# Fitting an antibody Fv to a DUF7668 domain-containing protein

This site on a bacterial DUF7668 domain-containing protein posed a mixed chemical problem. Its helices and strands placed tyrosines and aliphatic side chains among acidic groups, so a binder had to cover greasy surface without stranding charges away from water.

Target sequence: MDLELSTFIPIIKEMVYHISIDDYASIERKGQNGDILVEDLAYVIHLYPYTIIPLPDEAFDLAESYFIEEKKSLDVYIPFWTKEEGRSDLMLALSCYINDGAEEVIIYDVYIP

Starting Fv: VH: QVQLQESGPGLVKPSETLSLTCTVSGFSVSRNHWHWVRQAPGKGLEWLGVIRRYDDPRYNTPFTSRLTISVDTSKNQFSLKLSSVTAADTAVYYCARSQIFYFDHWGQGTLVTVSS VL: EIVLTQSPDFQSVTPKEKVTITCRASQSVIGFLHWYQQKPDQSPKLLIKHATILVSGIPSRFSGSGSGTDFTLTINSLEAEDAATYYCQQMLSLPATFGQGTKLEIK

In silico complex, binder last:
């Protein structure tokens, strides 16, 4: 079964919206932080000198996605956007999959290329 | 509990290829960023490279022509090959996992000696 | 490439003294600077992440401070077991780099 980025765009947008309003409780409740401590994620976002904003629709034109057969997942790499810069160097690395008919998105890393 | 273990020959002849494998336990090698770091005897730590995505390794500049990092998901392993070695490549080699800019897990290290 | 320069290279210290190690980055790493302890024949062990955050299980005598280009690791009452080499590290920008190391020995 092929997984496509478009299936996960609404969840990714909601996730980044929560990050942009400092709502890490929603991230943790949904298990979206995966193996990353939600406090580490929050700290890195707050320490970054620019203001993370919700992803505009054009942000997904910059996303790279790769289907991983062994995991039955789509790995997605997408820049954050900031008020000051627009497109950021700060990248979000995601694993997207279907679990019991439900779309799920997990954060694996935040990094700069 | 994530564990990393390096394996491979401890002695390599000059001009040959150094080949090491890191076996990952307690976590999928398909999901994180996997690094090689080395330390020459009595010297500091030197980062060699990372594999972040299935097919997108990144190498430290001095090693770009000689270094290959790859993943074998069926064995839950990632590997290093360093070609055309010299005595300057004698070091303890570590595999490591990173999260959000830091290395949170390290292998125990394996000494590789390059000698005739 | 971001060069990390530690000071001092070596220090001989007495137990219970306060020890301060500095790391200077050639470019700002914001606050993404990390500290490791390495004892002989062992792999590095993470002490402090993101300049100031003490890793779970690390004794509270260790602390970190700084931002931008200037960072400090402090050991507030040195114990004999703290004899080791200490490294700062950044990976905000590839290649990942380490300081040259600071070796602490017990007098």
């Amino acid at each position: 079964m092929d997984l496509e980025l478009s299936t996960f765009i609404p969840i990714i947008k909601e996730m980044v919206y929560h990050i942009s309003i400092d709502d890490y409780a929603s991230i943790e409740r949904k298990g979206q932080n995966g193996d990353i401590l939600v406090e580490d994620l929050a700290y890195v976002i707050h320490l970054y000198p620019y203001t993370i904003i919700p992803l505009p629709d054009e942000a997904f034109d910059l996303a790279e996605s790769y289907f991983i057969e062994e995991k039955k997942s789509l790995d997605v790499y997408i820049p954050f956007w900031t008020k000051e810069e627009g497109r950021s160097d700060l990248m979000l690395a995601l694993s997207c999959y279907i679990n019991d008919g439900a779309e799920e998105v997990i954060i694996y890393d935040v990094y700069i290329p | 509990q994530v564990q990393l273990q390096e394996s491979g020959p401890g002695l390599v002849k000059p001009s040959e290829t150094l080949s090491l494998t890191c076996t990952v336990s307690g976590f999928s090698v398909s999901r994180n960023h996997w690094h090689w770091v080395r330390q020459a005897p009595g010297k500091g730590l030197e980062w060699l490279g990372v594999i972040r995505r299935y097919d997108d390794p990144r190498y430290n500049t001095p090693f770009t022509s000689r270094l290959t990092i790859s993943v074998d998901t069926s064995k839950n392993q990632f590997s290093l090959k360093l070609s055309s070695v010299t005595a300057a490549d004698t070091a303890v080699y570590y595999c490591a996992r990173s999260q959000i800019f830091y290395f949170d897990h390290w292998g125990q290290g394996t000494l590789v000696t390059v000698s005739s | 490439e971001i060069v990390l320069t530690q000071s001092p290279d070596f220090q001989s210290v007495t137990p219970k003294e306060k020890v301060t190690i500095t790391c200077r980055a050639s470019q700002s790493v914001i606050g993404f600077l990390h500290w490791y302890q390495q004892k002989p024949d062992q792999s590095p062990k993470l002490l402090i992440k993101h300049a100031t955050i003490l890793v779970s299980g690390i004794p509270s005598r260790f602390s970190g401070s700084g931002s931008g280009t200037d960072f400090t690791l402090t050991i507030n009452s040195l114990e004999a077991e703290d004899a080791a080499t200490y490294y700062c590290q950044q990976m905000l920008s590839l290649p990942a780099t380490f300081g040259q190391g600071t070796k602490l020995e017990i007098k």

All structures and binding effects here were computed, not measured. Binder residues carry HC (heavy chain) or LC (light chain), unprefixed residues belong to the target, and numbering is sequential along each chain.

## HC CDR3, HC CDR2 and LC CDR1

HC F101I greatly weakened predicted binding relative to the parent, meaning the best design so far. The phenylalanine had rested against Tyr111, whereas isoleucine only grazed Val44 and Val110. A branched side chain probably could not replace that ring contact, despite a new salt bridge from HC Arg31 to Asp35.

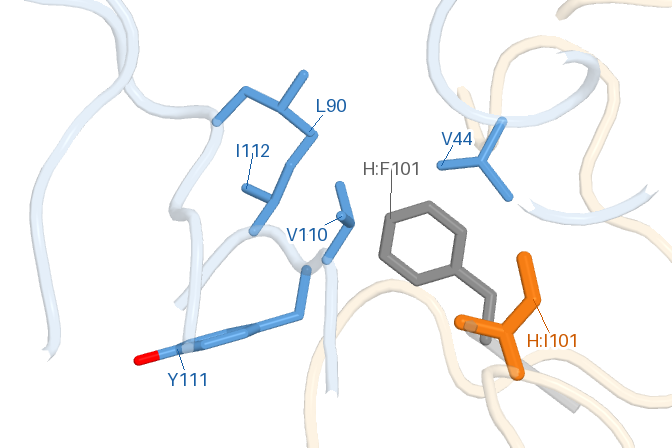
HC F101I near Val44, Val110 and Tyr111, with the old side chain gray, the new one orange and target residues blue. Dashes in these pictures mark polar contacts in a single prediction; a bond that most other predictions lack is treated as absent in the text.

When HC R52S was modeled, the complex was destabilized. Arginine had brushed Tyr77 and Tyr111, while serine made no lasting contact. Lost bulk may have mattered, though such light contacts explained little.

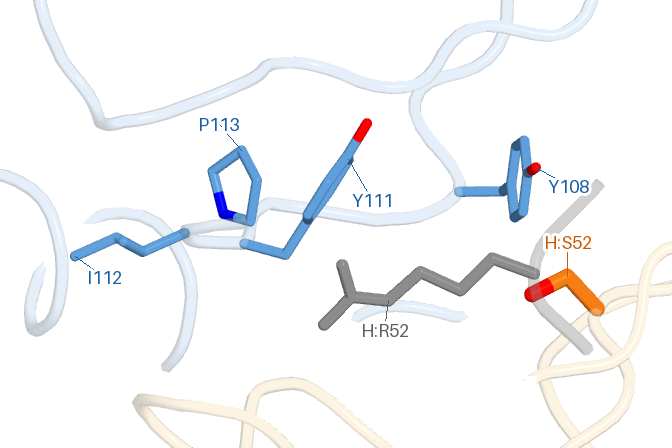
HC R52S near Tyr108, Tyr111 and Pro113.

Swapped into the parent, HC Q99I with LC G31W impaired predicted binding. The isoleucine settled against Ile36 and the tryptophan against Leu47, but LC Ile30 and LC Phe32 both lost Leu47. The indole may have displaced its neighbors, although neither mutation was tested alone.

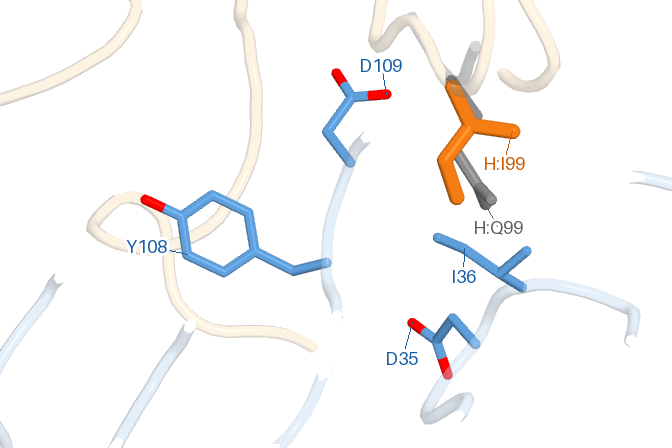
HC Q99I near Asp35, Ile36 and Asp109.

HC R52E with HC F101Q left the modeled hold on the target looser. Glutamate only skimmed Tyr77, glutamine made glancing contact with Val110 and Tyr111, and a backbone hydrogen bond between LC His50 and Tyr43 disappeared. Either losing the ring or adding negative charge near an acidic target could have been responsible.

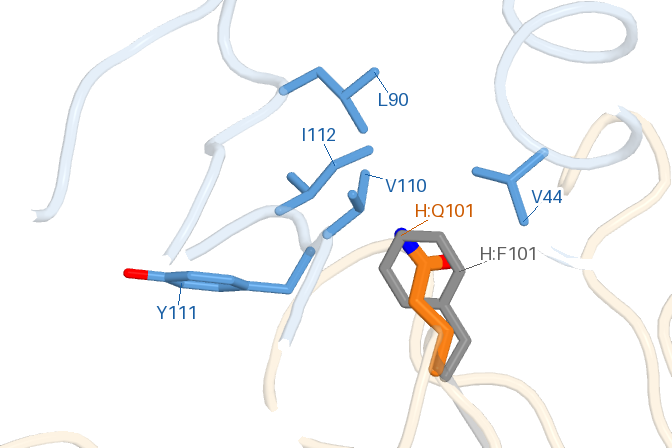
HC F101Q near Val44, Val110 and Tyr111.

LC G31F with LC F32R sharply weakened predicted binding. LC Phe32 had covered Val44 and Leu47, with LC Gly31 just reaching Leu47. The mutant could not be placed reliably on the target, so crowding or a charge against that greasy patch remained guesses. The starting design stayed the parent.

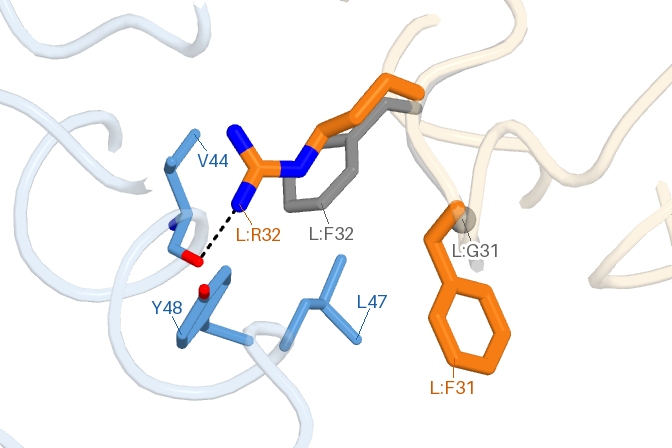
LC G31F and LC F32R near Val44, Leu47 and Tyr48.

## HC CDR2 and the aromatic contacts

When HC R52L and HC R53N were modeled together, the complex was stabilized, and this mutant became the parent. Leucine had no persistent contact, while asparagine kept the old arginine's contact with Tyr77 and added a hydrogen bond to Tyr111. Elsewhere, Asp35 gained a salt bridge from HC Arg97 and a hydrogen bond from HC Gln99. Shorter side chains may have let the loops seat better, but the credit belonged to the pair.

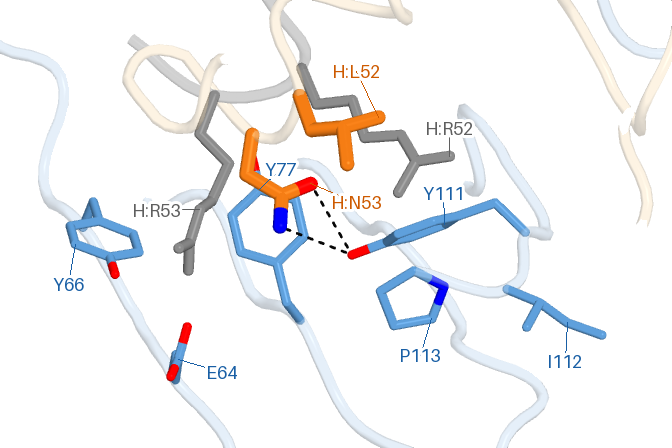
HC R52L and HC R53N near Tyr66, Tyr77 and Tyr111.

In this new parent, HC F101M with LC H50V severely impaired predicted binding. HC Phe101 had by now nestled among Val44, Leu90, Tyr111 and Ile112, of which methionine retained only Val44. The LC valine kept Tyr43 but lost Val44, and the whole pose shifted. This again suggested a need for the HC ring, without isolating it.

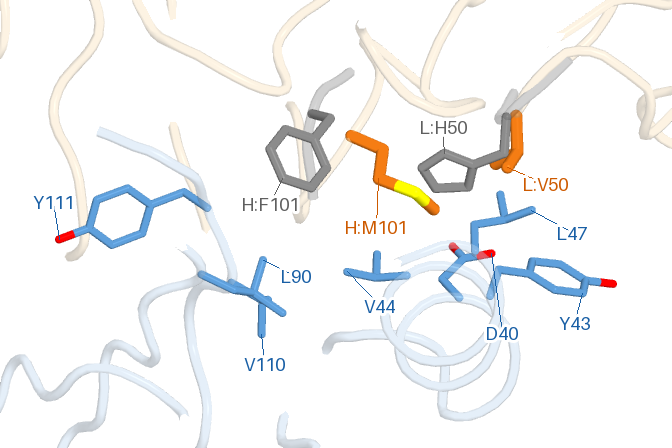
HC F101M and LC H50V near Tyr43, Val44, Leu90 and Tyr111.

HC Y54P made the predicted hold tighter and was carried forward. Tyrosine had leaned on Ile68, whereas proline lay against Tyr66. HC Asn53 exchanged its hydrogen bond to Tyr111 for bonds to Glu64 and Tyr66, and HC Arg31 no longer sat near the like charge of Lys71. Proline restricts the backbone, and plausibly favored a loop shape suited to this strand.

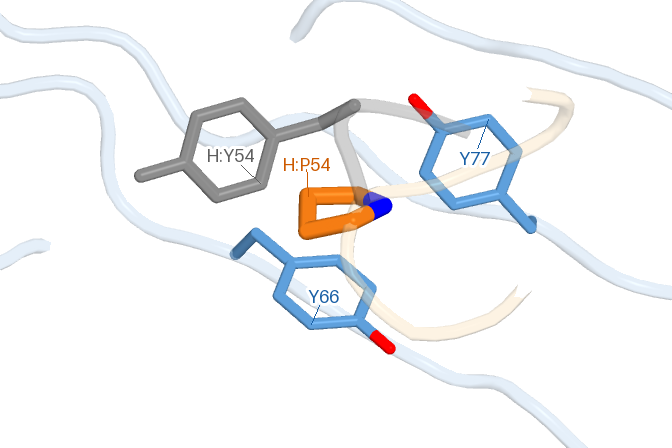
HC Y54P near Tyr66 and Tyr77, with the old binder laid onto the new pose.

## Charged side chains and the LC contacts

HC R31Y with HC R58L greatly weakened computed binding. Tyrosine touched Lys71 and Ser95 but lacked HC Arg31's hydrogen bond to Ser95 and its contact with Tyr108. Leucine gave up Pro113, and HC CDR2 lost hydrogen bonds to Glu64 and Tyr66. Arginine offers a long packing surface as well as charge, which may have mattered at either position.

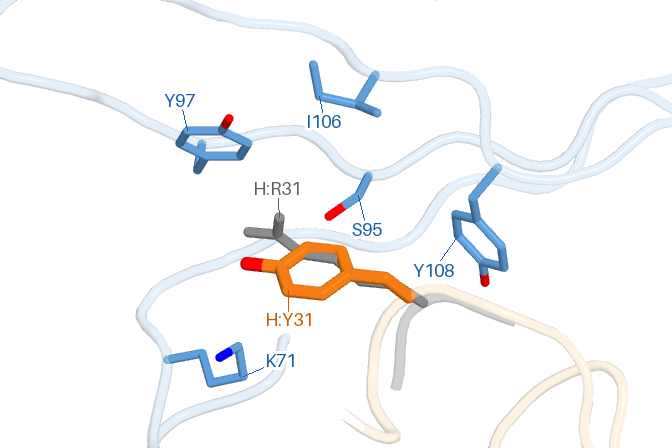
HC R31Y near Lys71, Ser95 and Tyr108.

When LC K49L and LC L92I were modeled, the complex was destabilized. LC Lys49, a framework residue, had formed a salt bridge with Asp40, which the neutral leucine scarcely reached. At LC position 92, both side chains met Ile112, making the lost charge pair the likelier, though unproven, cause.

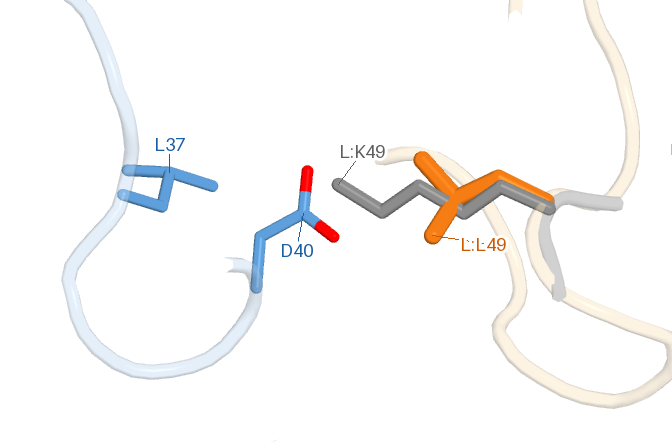
LC K49L near Leu37 and Asp40.

Swapped into the parent, LC I30L did not appreciably alter predicted binding and was not kept. Leucine held Leu47 but let go of Pro49. Tyr43 lost a hydrogen bond from LC Thr52 and gained a backbone one with LC His50, so the small changes may have canceled out.

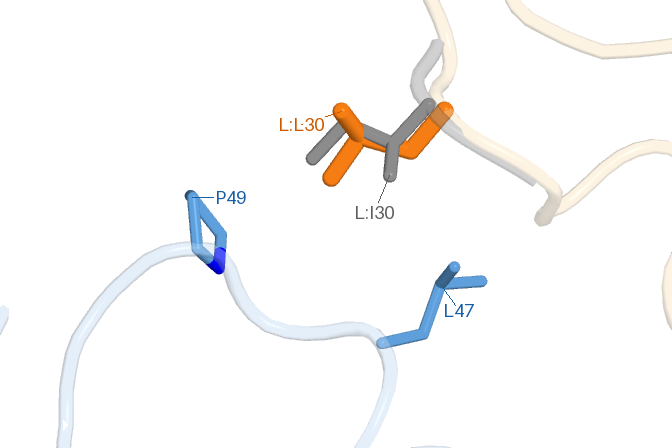
LC I30L near Leu47 and Pro49.

HC R58F with HC R97F left the predicted hold far looser. Neither ring found a steady partner, so HC Arg58's contact with Pro113 and HC Arg97's salt bridge to Asp35 both vanished. HC Arg31 also came away from Ser95 and Tyr108. Depriving Asp35 of its countercharge probably contributed, although the two mutations could not be separated.

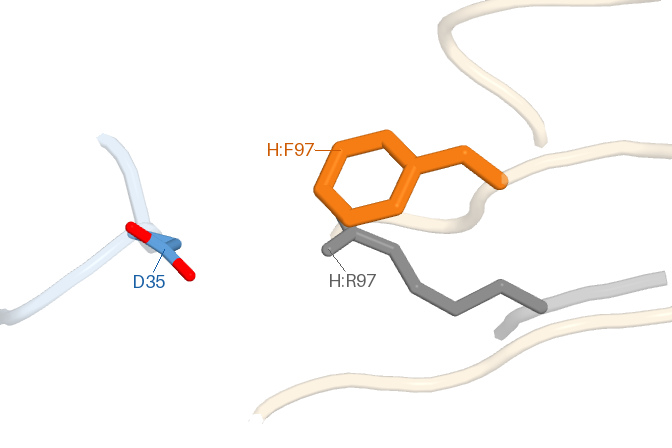
HC R97F near Asp35.

## Aliphatic positions in both chains

HC I100L strengthened predicted binding, and this mutant became the parent. Both isomers touched Ile36 and Val44 and made a backbone hydrogen bond with Asp109. Leucine traded Leu41 for Asp40 and Val110, and HC Phe101 also reached Val110. Moving the branch one carbon outward apparently improved the fit enough to outweigh a lost hydrogen bond between HC Tyr102 and Asp40.

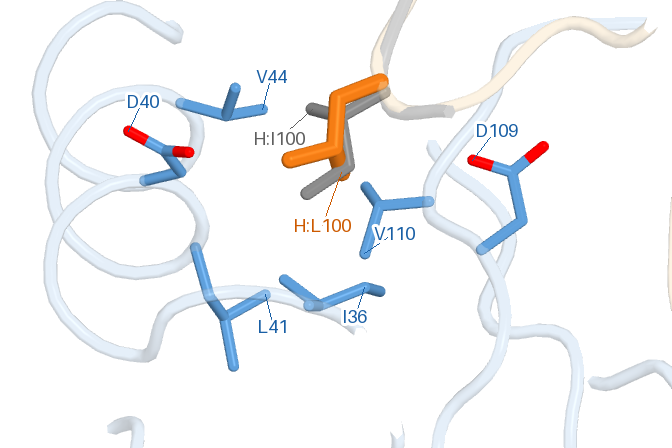
HC I100L near Ile36, Val44, Asp109 and Val110.

When LC L94M was modeled, the complex was essentially unaffected, and the parent was retained. Methionine lay against Pro113 just as leucine had, suggesting that either nonpolar side chain could cover this spot.

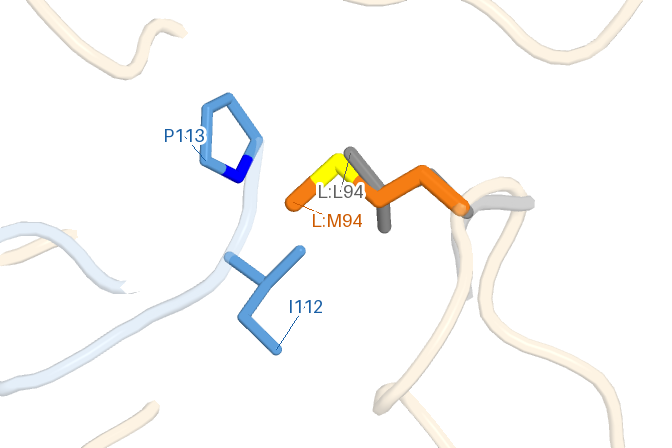
LC L94M near Ile112 and Pro113.

Placed in the parent, HC L52F made little difference to predicted binding and was not carried forward. Phenylalanine preserved leucine's contacts with Tyr111 and Pro113 and added a backbone hydrogen bond with Tyr77. HC Asn53 lost its bond to Glu64, perhaps offsetting that gain.

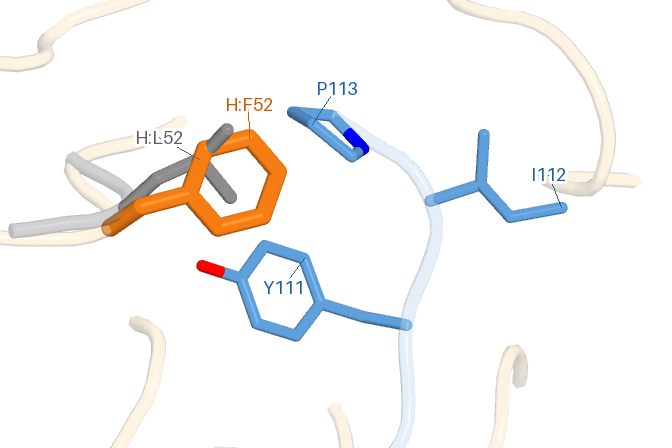
HC L52F near Tyr111, Ile112 and Pro113.

HC P57I with LC I30L left the modeled hold about as it was, so the parent stood. Neither residue at HC position 57 engaged the target steadily. The LC leucine this time kept Pro49 rather than Leu47, hinting that this position tolerated more than one arrangement.

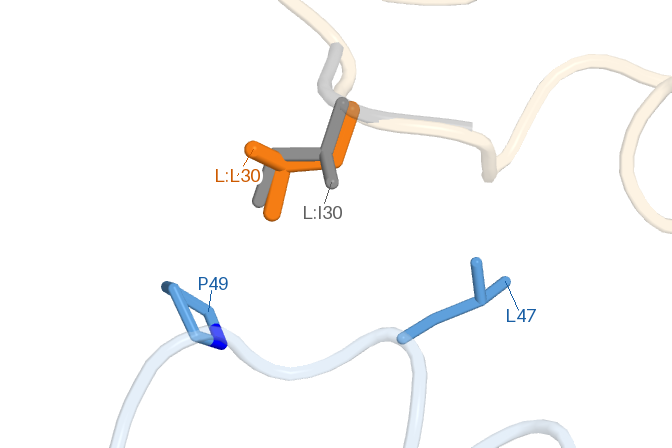
LC I30L beside Leu47 and Pro49.

## The whole interface

The best design overall carried HC R52L, R53N, Y54P and I100L. It was predicted to bind far better than the start, with a confidently modeled interface.

Final Fv: VH: QVQLQESGPGLVKPSETLSLTCTVSGFSVSRNHWHWVRQAPGKGLEWLGVILNPDDPRYNTPFTSRLTISVDTSKNQFSLKLSSVTAADTAVYYCARSQLFYFDHWGQGTLVTVSS VL: EIVLTQSPDFQSVTPKEKVTITCRASQSVIGFLHWYQQKPDQSPKLLIKHATILVSGIPSRFSGSGSGTDFTLTINSLEAEDAATYYCQQMLSLPATFGQGTKLEIK

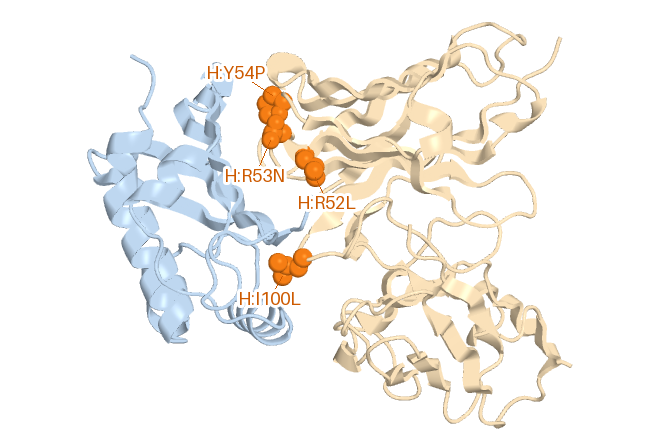
The final complex, with the target pale blue, the binder pale orange and side chains that differ from the start as orange spheres.

The predictions favored a hydrophobic HC CDR3 tip, with HC Leu100 against Ile36, Val44 and Val110, and the ring of HC Phe101 reaching Leu90, Tyr111 and Ile112. Along the strands, they favored the small polar HC Asn53 bonding to Glu64 and Tyr66, followed by HC Pro54. HC position 52 accepted leucine or phenylalanine, while LC positions 30 and 94 tolerated conservative nonpolar swaps.

Around that core, the preferred designs kept HC Arg97 opposite Asp35, LC Lys49 opposite Asp40, HC Arg31 at Ser95 and HC Arg58 at Pro113, with LC Phe32 and LC His50 covering the helix at Leu47 and Tyr43. Support for these came from paired mutations and was therefore less direct. The predictions argued against removing the HC Phe101 ring, shrinking HC position 52 to serine, putting bulk or charge at LC positions 31 and 32, and replacing salt-bridging residues with hydrophobic ones.